# Substitutions in an antibody Fv against a transcriptional activator

The target was a transcriptional activator: MKLSKKDYDLLDKELMQFKDIDKSIATRQMELMSKDGINFITYRTNGLLNHPDMIVEKWSDDLILRNMDIFKETVQKLIEEMDNEQKEIFSLHWLNHQYSWEEVMFYINCSKSSIYRKRKAILKIYAKLKGWH

The starting Fv, numbered sequentially along each chain, was: VH: DVQLQESGPSLVKPSQTLSLTCSVTGDSIARGFWSWIRKFPGNRLEYMGYVDTEDNTYYNPSLKSRISITRDTSKNQYYLDLNSVTTEDTATYYCANFSGVYWGQGTLVTVSA VL: DIVLTQSPATLSVTPGNSVSLSCRASQSVEILLHWYQQKSHESPRLLIKAASTLLSGIPSRFSGSGSGTDFTLSINSVETEDFGMYFCQQTFDYPSTFGGGTKLEIK

Computed backbone of the complex, before any changes:
Amino acid sequence: MKLSKKDYDLLDKELMQFKDIDKSIATRQMELMSKDGINFITYRTNGLLNHPDMIVEKWSDDLILRNMDIFKETVQKLIEEMDNEQKEIFSLHWLNHQYSWEEVMFYINCSKSSIYRKRKAILKIYAKLKGWH
Amino acid sequence: DVQLQESGPSLVKPSQTLSLTCSVTGDSIARGFWSWIRKFPGNRLEYMGYVDTEDNTYYNPSLKSRISITRDTSKNQYYLDLNSVTTEDTATYYCANFSGVYWGQGTLVTVSA
Amino acid sequence: DIVLTQSPATLSVTPGNSVSLSCRASQSVEILLHWYQQKSHESPRLLIKAASTLLSGIPSRFSGSGSGTDFTLSINSVETEDFGMYFCQQTFDYPSTFGGGTKLEIK
């Protein structure tokens, strides 16, 4: 697999979205409920609206939610394939505080060439899991 | 082979500024991030902050505007200034590198009238 | 701030026996939890980083496990030089925080 600098930068940027993925899914689910135009004052008692199965079916049909679920699942598989050092780097750079690569480099105490090689290794696994070739 | 050593006064009066120096040997401080940590009586550790390679700093919000971390690469030293100290600032102060692999021996600073 | 709760506060052990020390985080820190040893009149010594990675020069009788909120430091066959304080630290979120420590002492 041969990836360009732009490919690595794209994959890196995509992974930055993972820390907020549950929030993004919840936001989209609320958007889908809003777009139905349901007025709770007008629809006080409706058996169909009180059935969670219909809400879940609507969410499962939404392409944006399905793509978010695929992204979340793909990143979970990435985490399972990583060794402990890769998980440390992942947690530092892509989760929560999103440390810069310089901060990660000094945190794990390695050289500049070493940290960029480690970055590429993680992003290659992610690209493969996405189906890139 | 990297060694860190704290130096400074062991007694400081309330409302004064606590000033400490960390002297580093075996590597240049220009090529690292450098931290201060303190240990209170009762074994409670507090991460105080760090300085990066460009003199940018991160400070623990609990210390707010009281803390200043600076460095002098020509002397291979970095510094802690803690303003307006109280008896609650009595602690052993450590300098350490960012990864936590290298620590100084620590210096006890007592704040007392 | 993320609170790290260490238990027990004191652990008495006869040399040769094995022990486990617990660190519990108030929210997930993933694997960004580190273990230090501090003996009397010494500075902290990093033993284990990222939950389970043993630092160079640390005896293999030390091991770490856990992720998320529950972490364990294990010492197989405690030796006399192992007595002292043990601290956990998280670096997942600012400010970085430490646990209150576990004192390991001779029984």

All structures and outcomes here were predicted computationally, and none was checked by experiment.

## 1. Light L32D

Light L32D was predicted to be strongly unfavorable for binding. Light Leu32, in CDR-L1, had rested against Glu88, Ser91 and Leu92 on a target helix, and the variant could not be placed reliably. Aspartate probably gave up nonpolar packing while bringing a negative charge beside target Glu88. The starting design remained the running best.

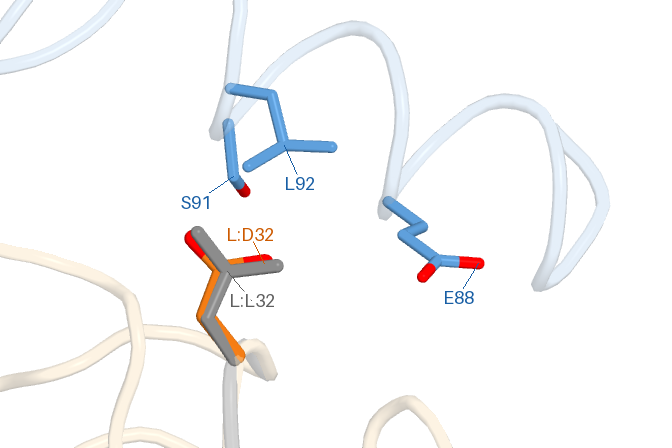
Light L32D laid onto the earlier pose, with the old side chain gray, the new one orange, and target Glu88, Ser91 and Leu92 blue. In every panel, a dashed line is a polar contact in that particular model; the discussion ignores those that don't recur across predictions.

## 2. Heavy G32S

Applied to the running best, heavy G32S was about neutral for predicted binding. Heavy Gly32, in CDR-H1, had only grazed target Phe106, whereas serine packed against it. The added contact brought no clear benefit, and glycine stayed.

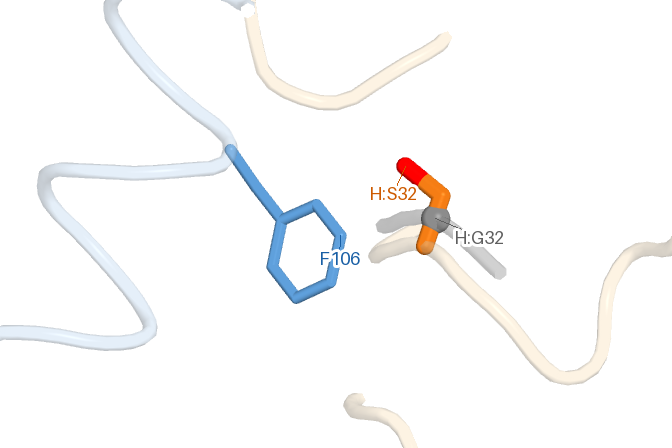
Heavy G32S beside target Phe106.

## 3. Heavy F33N + light D93R

Heavy F33N + light D93R severely compromised predicted affinity and was dropped. Heavy Phe33 had packed against target Glu102, Glu103 and Phe106, while light Asp93 had hydrogen-bonded to target Asn96 and His97. The variant had no dependable pose. Lost nonpolar surface or the charge reversal could each have been responsible.

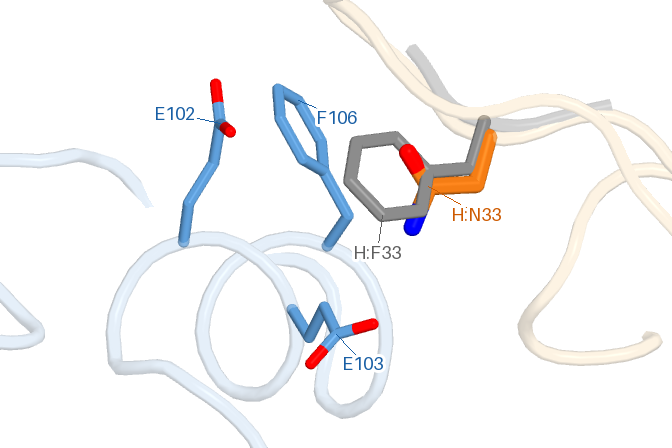
Heavy F33N laid onto the earlier pose, with target Glu102, Glu103 and Phe106.

## 4. Heavy S99E + light Y94Q

After heavy S99E + light Y94Q, modelled binding deteriorated. Heavy Ser99, in CDR-H3, had lain against target Tyr107, and light Tyr94, in CDR-L3, against target His97 and Tyr99. Burying a charge or removing a ring may have been costly, but the pose was too uncertain to tell. Neither substitution was kept.

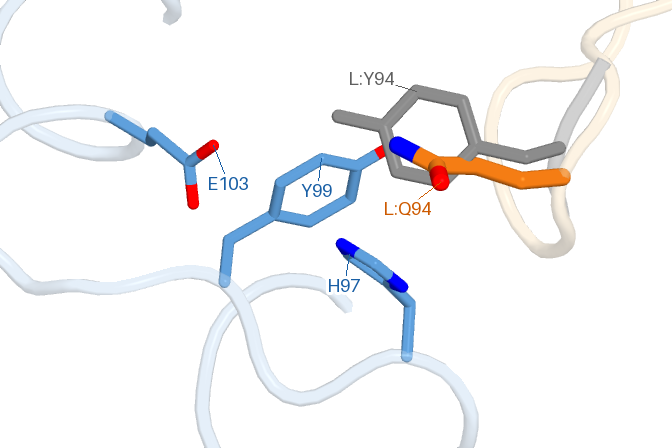
Light Y94Q with target His97, Tyr99 and Glu103.

## 5. Light E30W + D93E

Light E30W + D93E was favorable for predicted binding and became the running best. Light Glu30 had contacted only target Leu95, but tryptophan also reached target Phe18 and Ile79, a hydrophobic patch suited to its broad ring. Light Glu93 lost the aspartate's hydrogen bonds to target Asn96 and His97 and merely brushed the former. The contacts suggested that tryptophan supplied the gain, although neither substitution was tested alone.

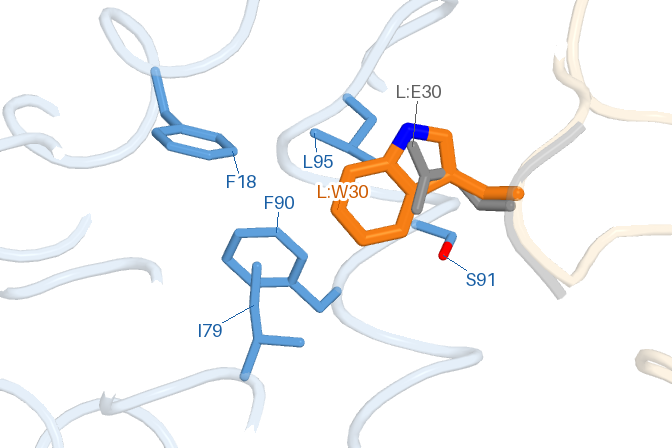
Light E30W with target Phe18, Ile79, Phe90, Ser91 and Leu95.

## 6. Light S52H

On the running best, light S52H was essentially neutral for computed binding. Serine and histidine at this CDR-L2 position both hydrogen-bonded to target Asn84, so the larger residue apparently did the same job. Serine was retained.

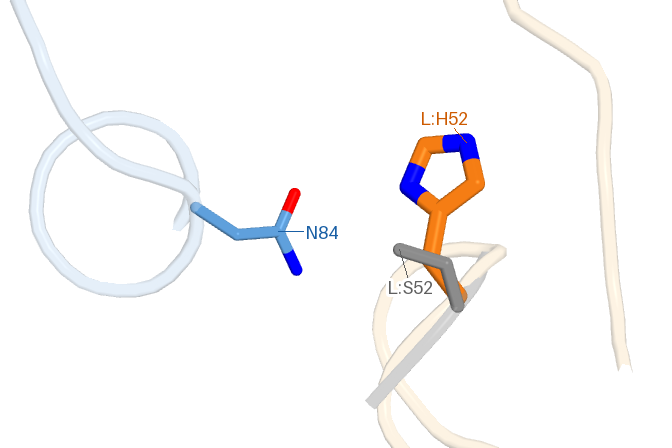
Light S52H beside target Asn84.

## 7. Light Y94K

The light Y94K substitution boosted predicted affinity and was carried forward. Tyrosine had packed against target His97 and Tyr99. Lysine kept the latter contact, added hydrogen bonding with target Gln98 involving the backbone, and formed a salt bridge with target Glu103. Its methylene groups probably replaced some of the ring's packing while its charged tip complemented the acidic helix.

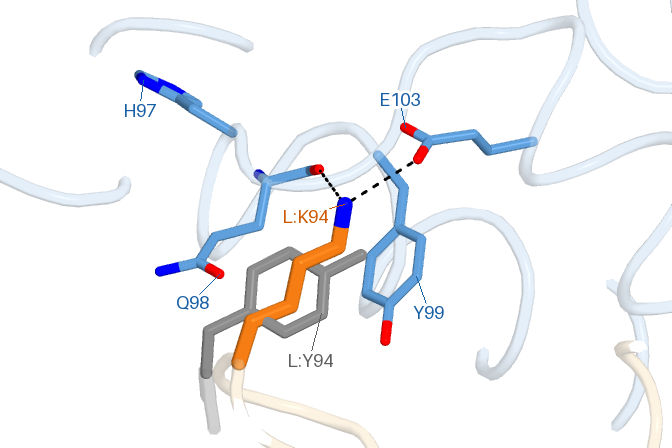
Light Y94K with target His97, Gln98, Tyr99 and Glu103.

## 8. Heavy F33M + light A50E

After heavy F33M + light A50E, predicted binding deteriorated sharply, and the pair was discarded. Methionine kept phenylalanine's contacts with target Glu103 and Phe106 but not Glu102. Light Ala50 had sat against target Glu88 and hydrogen-bonded through its backbone to target Asn84; glutamate lost that bond and put like charges side by side.

Elsewhere, heavy Asp52 and Glu54 came close to target Glu102, and heavy Tyr50 gained packing against target Glu103. Heavy Ser99, light Trp30 and light Ile31 lost contact with target Tyr107, Phe18 and Glu88, respectively. Repulsion may have shifted the interface, though the two substitutions could not be separated.

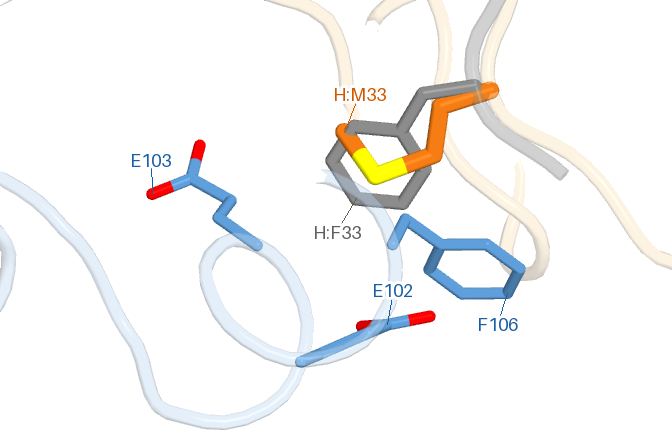
Heavy F33M with target Glu102, Glu103 and Phe106.

## 9. Heavy G32T

Heavy G32T was unfavorable for modelled binding and was not kept. Like serine earlier, threonine packed against target Phe106, which glycine hardly reached, so the contacts did not explain the loss. Its branched side chain may have fitted the loop less easily than glycine or serine.

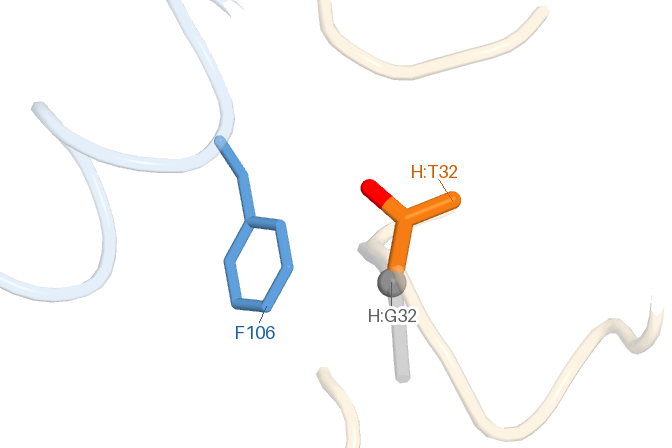
Heavy G32T beside target Phe106.

## 10. Light L55M

Applied to the running best, light L55M left predicted binding about the same. Neither leucine nor methionine at this CDR-L2 position touched the target consistently, which probably explained the indifference. Leucine stayed.

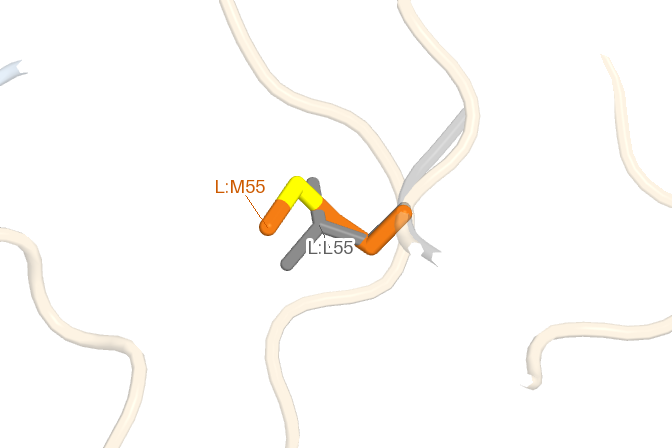
Light L55M, with no target residue near enough to draw.

## 11. Heavy F33I

The heavy F33I substitution raised predicted affinity and joined the running best. Isoleucine preserved packing against target Glu103 and Phe106 while giving up target Glu102. A compact aliphatic group may have fitted better than a ring. Methionine had reached the same residues, but its own effect was obscured by the accompanying light A50E.

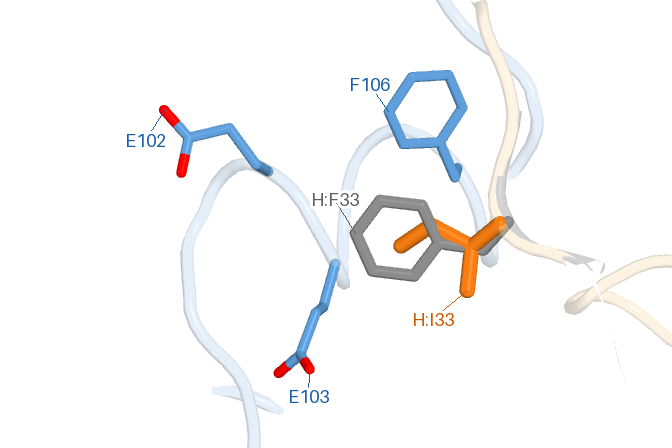
Heavy F33I with target Glu102, Glu103 and Phe106.

## 12. Heavy I29V + R31N

After heavy I29V + R31N, computed binding remained comparable. Heavy position 29 made no lasting target contact with either side chain, and both arginine and asparagine at heavy position 31 only skimmed target Phe106. These CDR-H1 sites seemed peripheral, and neither substitution was adopted.

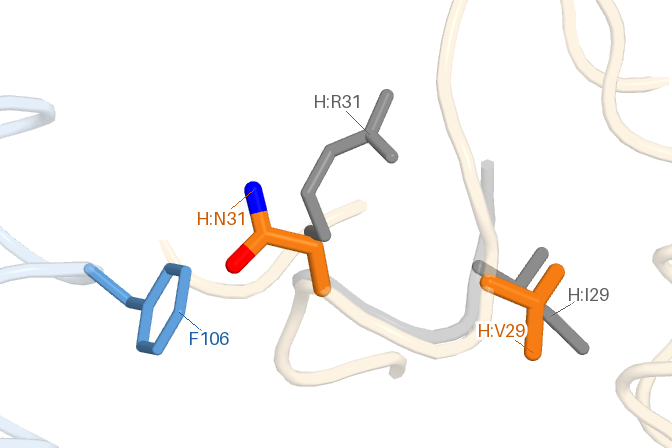
Heavy I29V + R31N with target Phe106.

## 13. Heavy I33H

Heavy I33H was unfavorable for predicted binding, so isoleucine stayed. Histidine retained the contacts with target Glu103 and Phe106 and added packing and a hydrogen bond to target Glu102. Contacts alone therefore did not account for the result. Stripping water from a polar ring may have cost more than the new bond repaid.

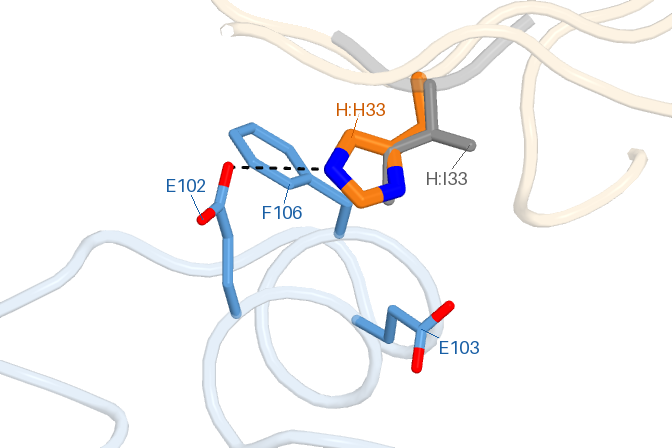
Heavy I33H with target Glu102, Glu103 and Phe106.

## 14. Light S52Q

On the running best, light S52Q was roughly neutral for modelled binding and was not retained. By this stage light Ser52 made only glancing contact with target Asn84. Glutamine restored the hydrogen bond and added packing, but bonding here may have been worth little more than bonding to water.

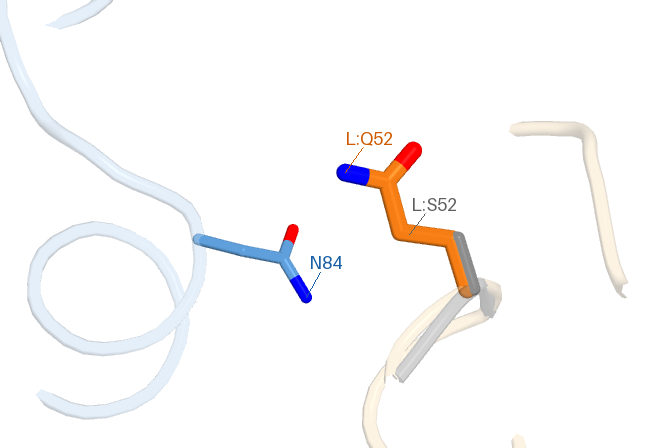
Light S52Q beside target Asn84.

## 15. Heavy R31M + light L32Y

Heavy R31M + light L32Y greatly compromised predicted affinity and was dropped. No reliable pose emerged. Heavy Arg31 had scarcely met target Phe106, whereas light Leu32 had nestled against target Glu88, Ser91 and Leu92. Crowding by tyrosine was the likelier, though unproven, cause, since light position 32 had already been sensitive to replacement.

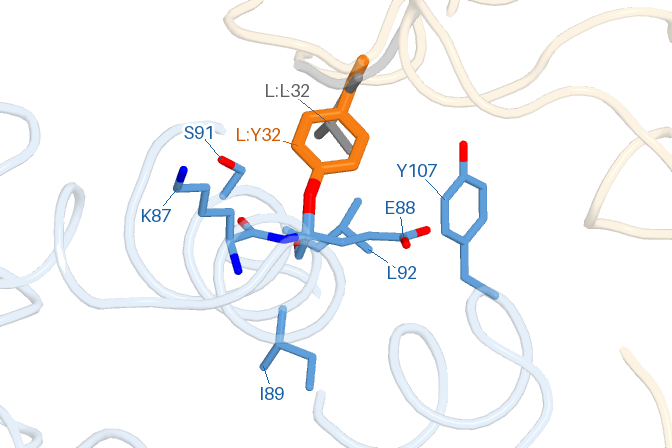
Light L32Y with target Lys87, Glu88, Ile89, Ser91, Leu92 and Tyr107.

## 16. Heavy R31N + light L55M

After heavy R31N + light L55M, predicted binding remained comparable. Heavy Asn31 grazed target Phe106 as arginine had, and light position 55 still lacked a stable contact. Light Lys49 gained packing against target Glu88 without evident benefit, and the running best was unchanged.

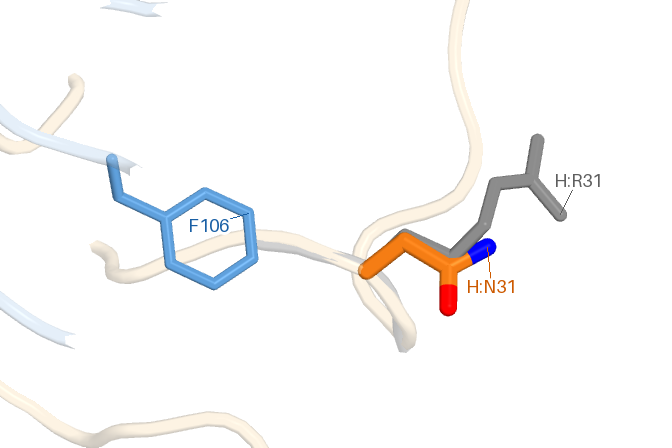
Heavy R31N beside target Phe106.

## 17. Light F92R

Light F92R was unfavorable for computed binding and was not kept. Light Phe92, in CDR-L3, had packed against target Leu95 and Asn96. Arginine offered only a backbone hydrogen bond to the latter, and light Trp30 also lost contact with target Phe18. The two binder rings may have jointly covered a hydrophobic surface ill suited to a charged group.

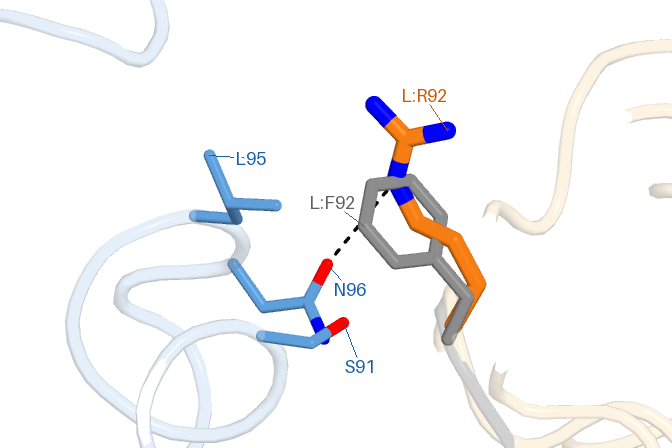
Light F92R with target Ser91, Leu95 and Asn96.

## The final design

The overall best was variant 11, carrying heavy F33I and light E30W + D93E + Y94K: VH: DVQLQESGPSLVKPSQTLSLTCSVTGDSIARGIWSWIRKFPGNRLEYMGYVDTEDNTYYNPSLKSRISITRDTSKNQYYLDLNSVTTEDTATYYCANFSGVYWGQGTLVTVSA VL: DIVLTQSPATLSVTPGNSVSLSCRASQSVWILLHWYQQKSHESPRLLIKAASTLLSGIPSRFSGSGSGTDFTLSINSVETEDFGMYFCQQTFEKPSTFGGGTKLEIK

It was predicted to bind far better than the starting design, although confidence in its modelled interface was only moderate.

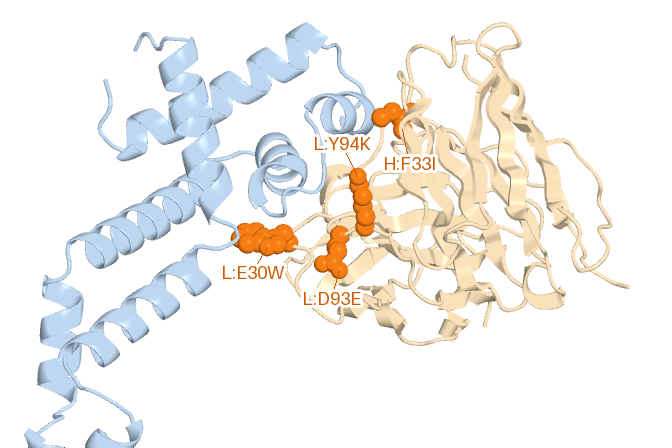
The final complex, with the target pale blue, the binder pale orange and side chains that differ from the start as orange spheres.

## What this target wants from a binder

The predictions favored nonpolar side chains matched in size to each site: tryptophan at light 30 (gained together with light Glu93) and phenylalanine at light 92 around target Leu95, leucine at light 32 against target Ser91 and Leu92, and isoleucine at heavy 33 beside target Phe106. They also favored lysine at light 94, paired with target Glu103.

Residues that were never varied completed the modelled interface. Heavy Phe98 lay against target Tyr99, Glu103, Phe106 and Tyr107, light His34 and Thr91 hydrogen-bonded to target Tyr107, and light Lys49 formed a salt bridge with target Glu88.

The predictions disfavored aspartate at light 32, arginine at light 92, histidine at heavy 33 and threonine at heavy 32. Paired substitutions also cast doubt on tyrosine at light 32 and glutamate at light 50, while heavy 29 and 31 and light 52 and 55 offered no gain. Overall, they favored covering hydrophobic patches, complementing the target's glutamates and keeping acids away from target Glu88 over simply adding hydrogen bonds.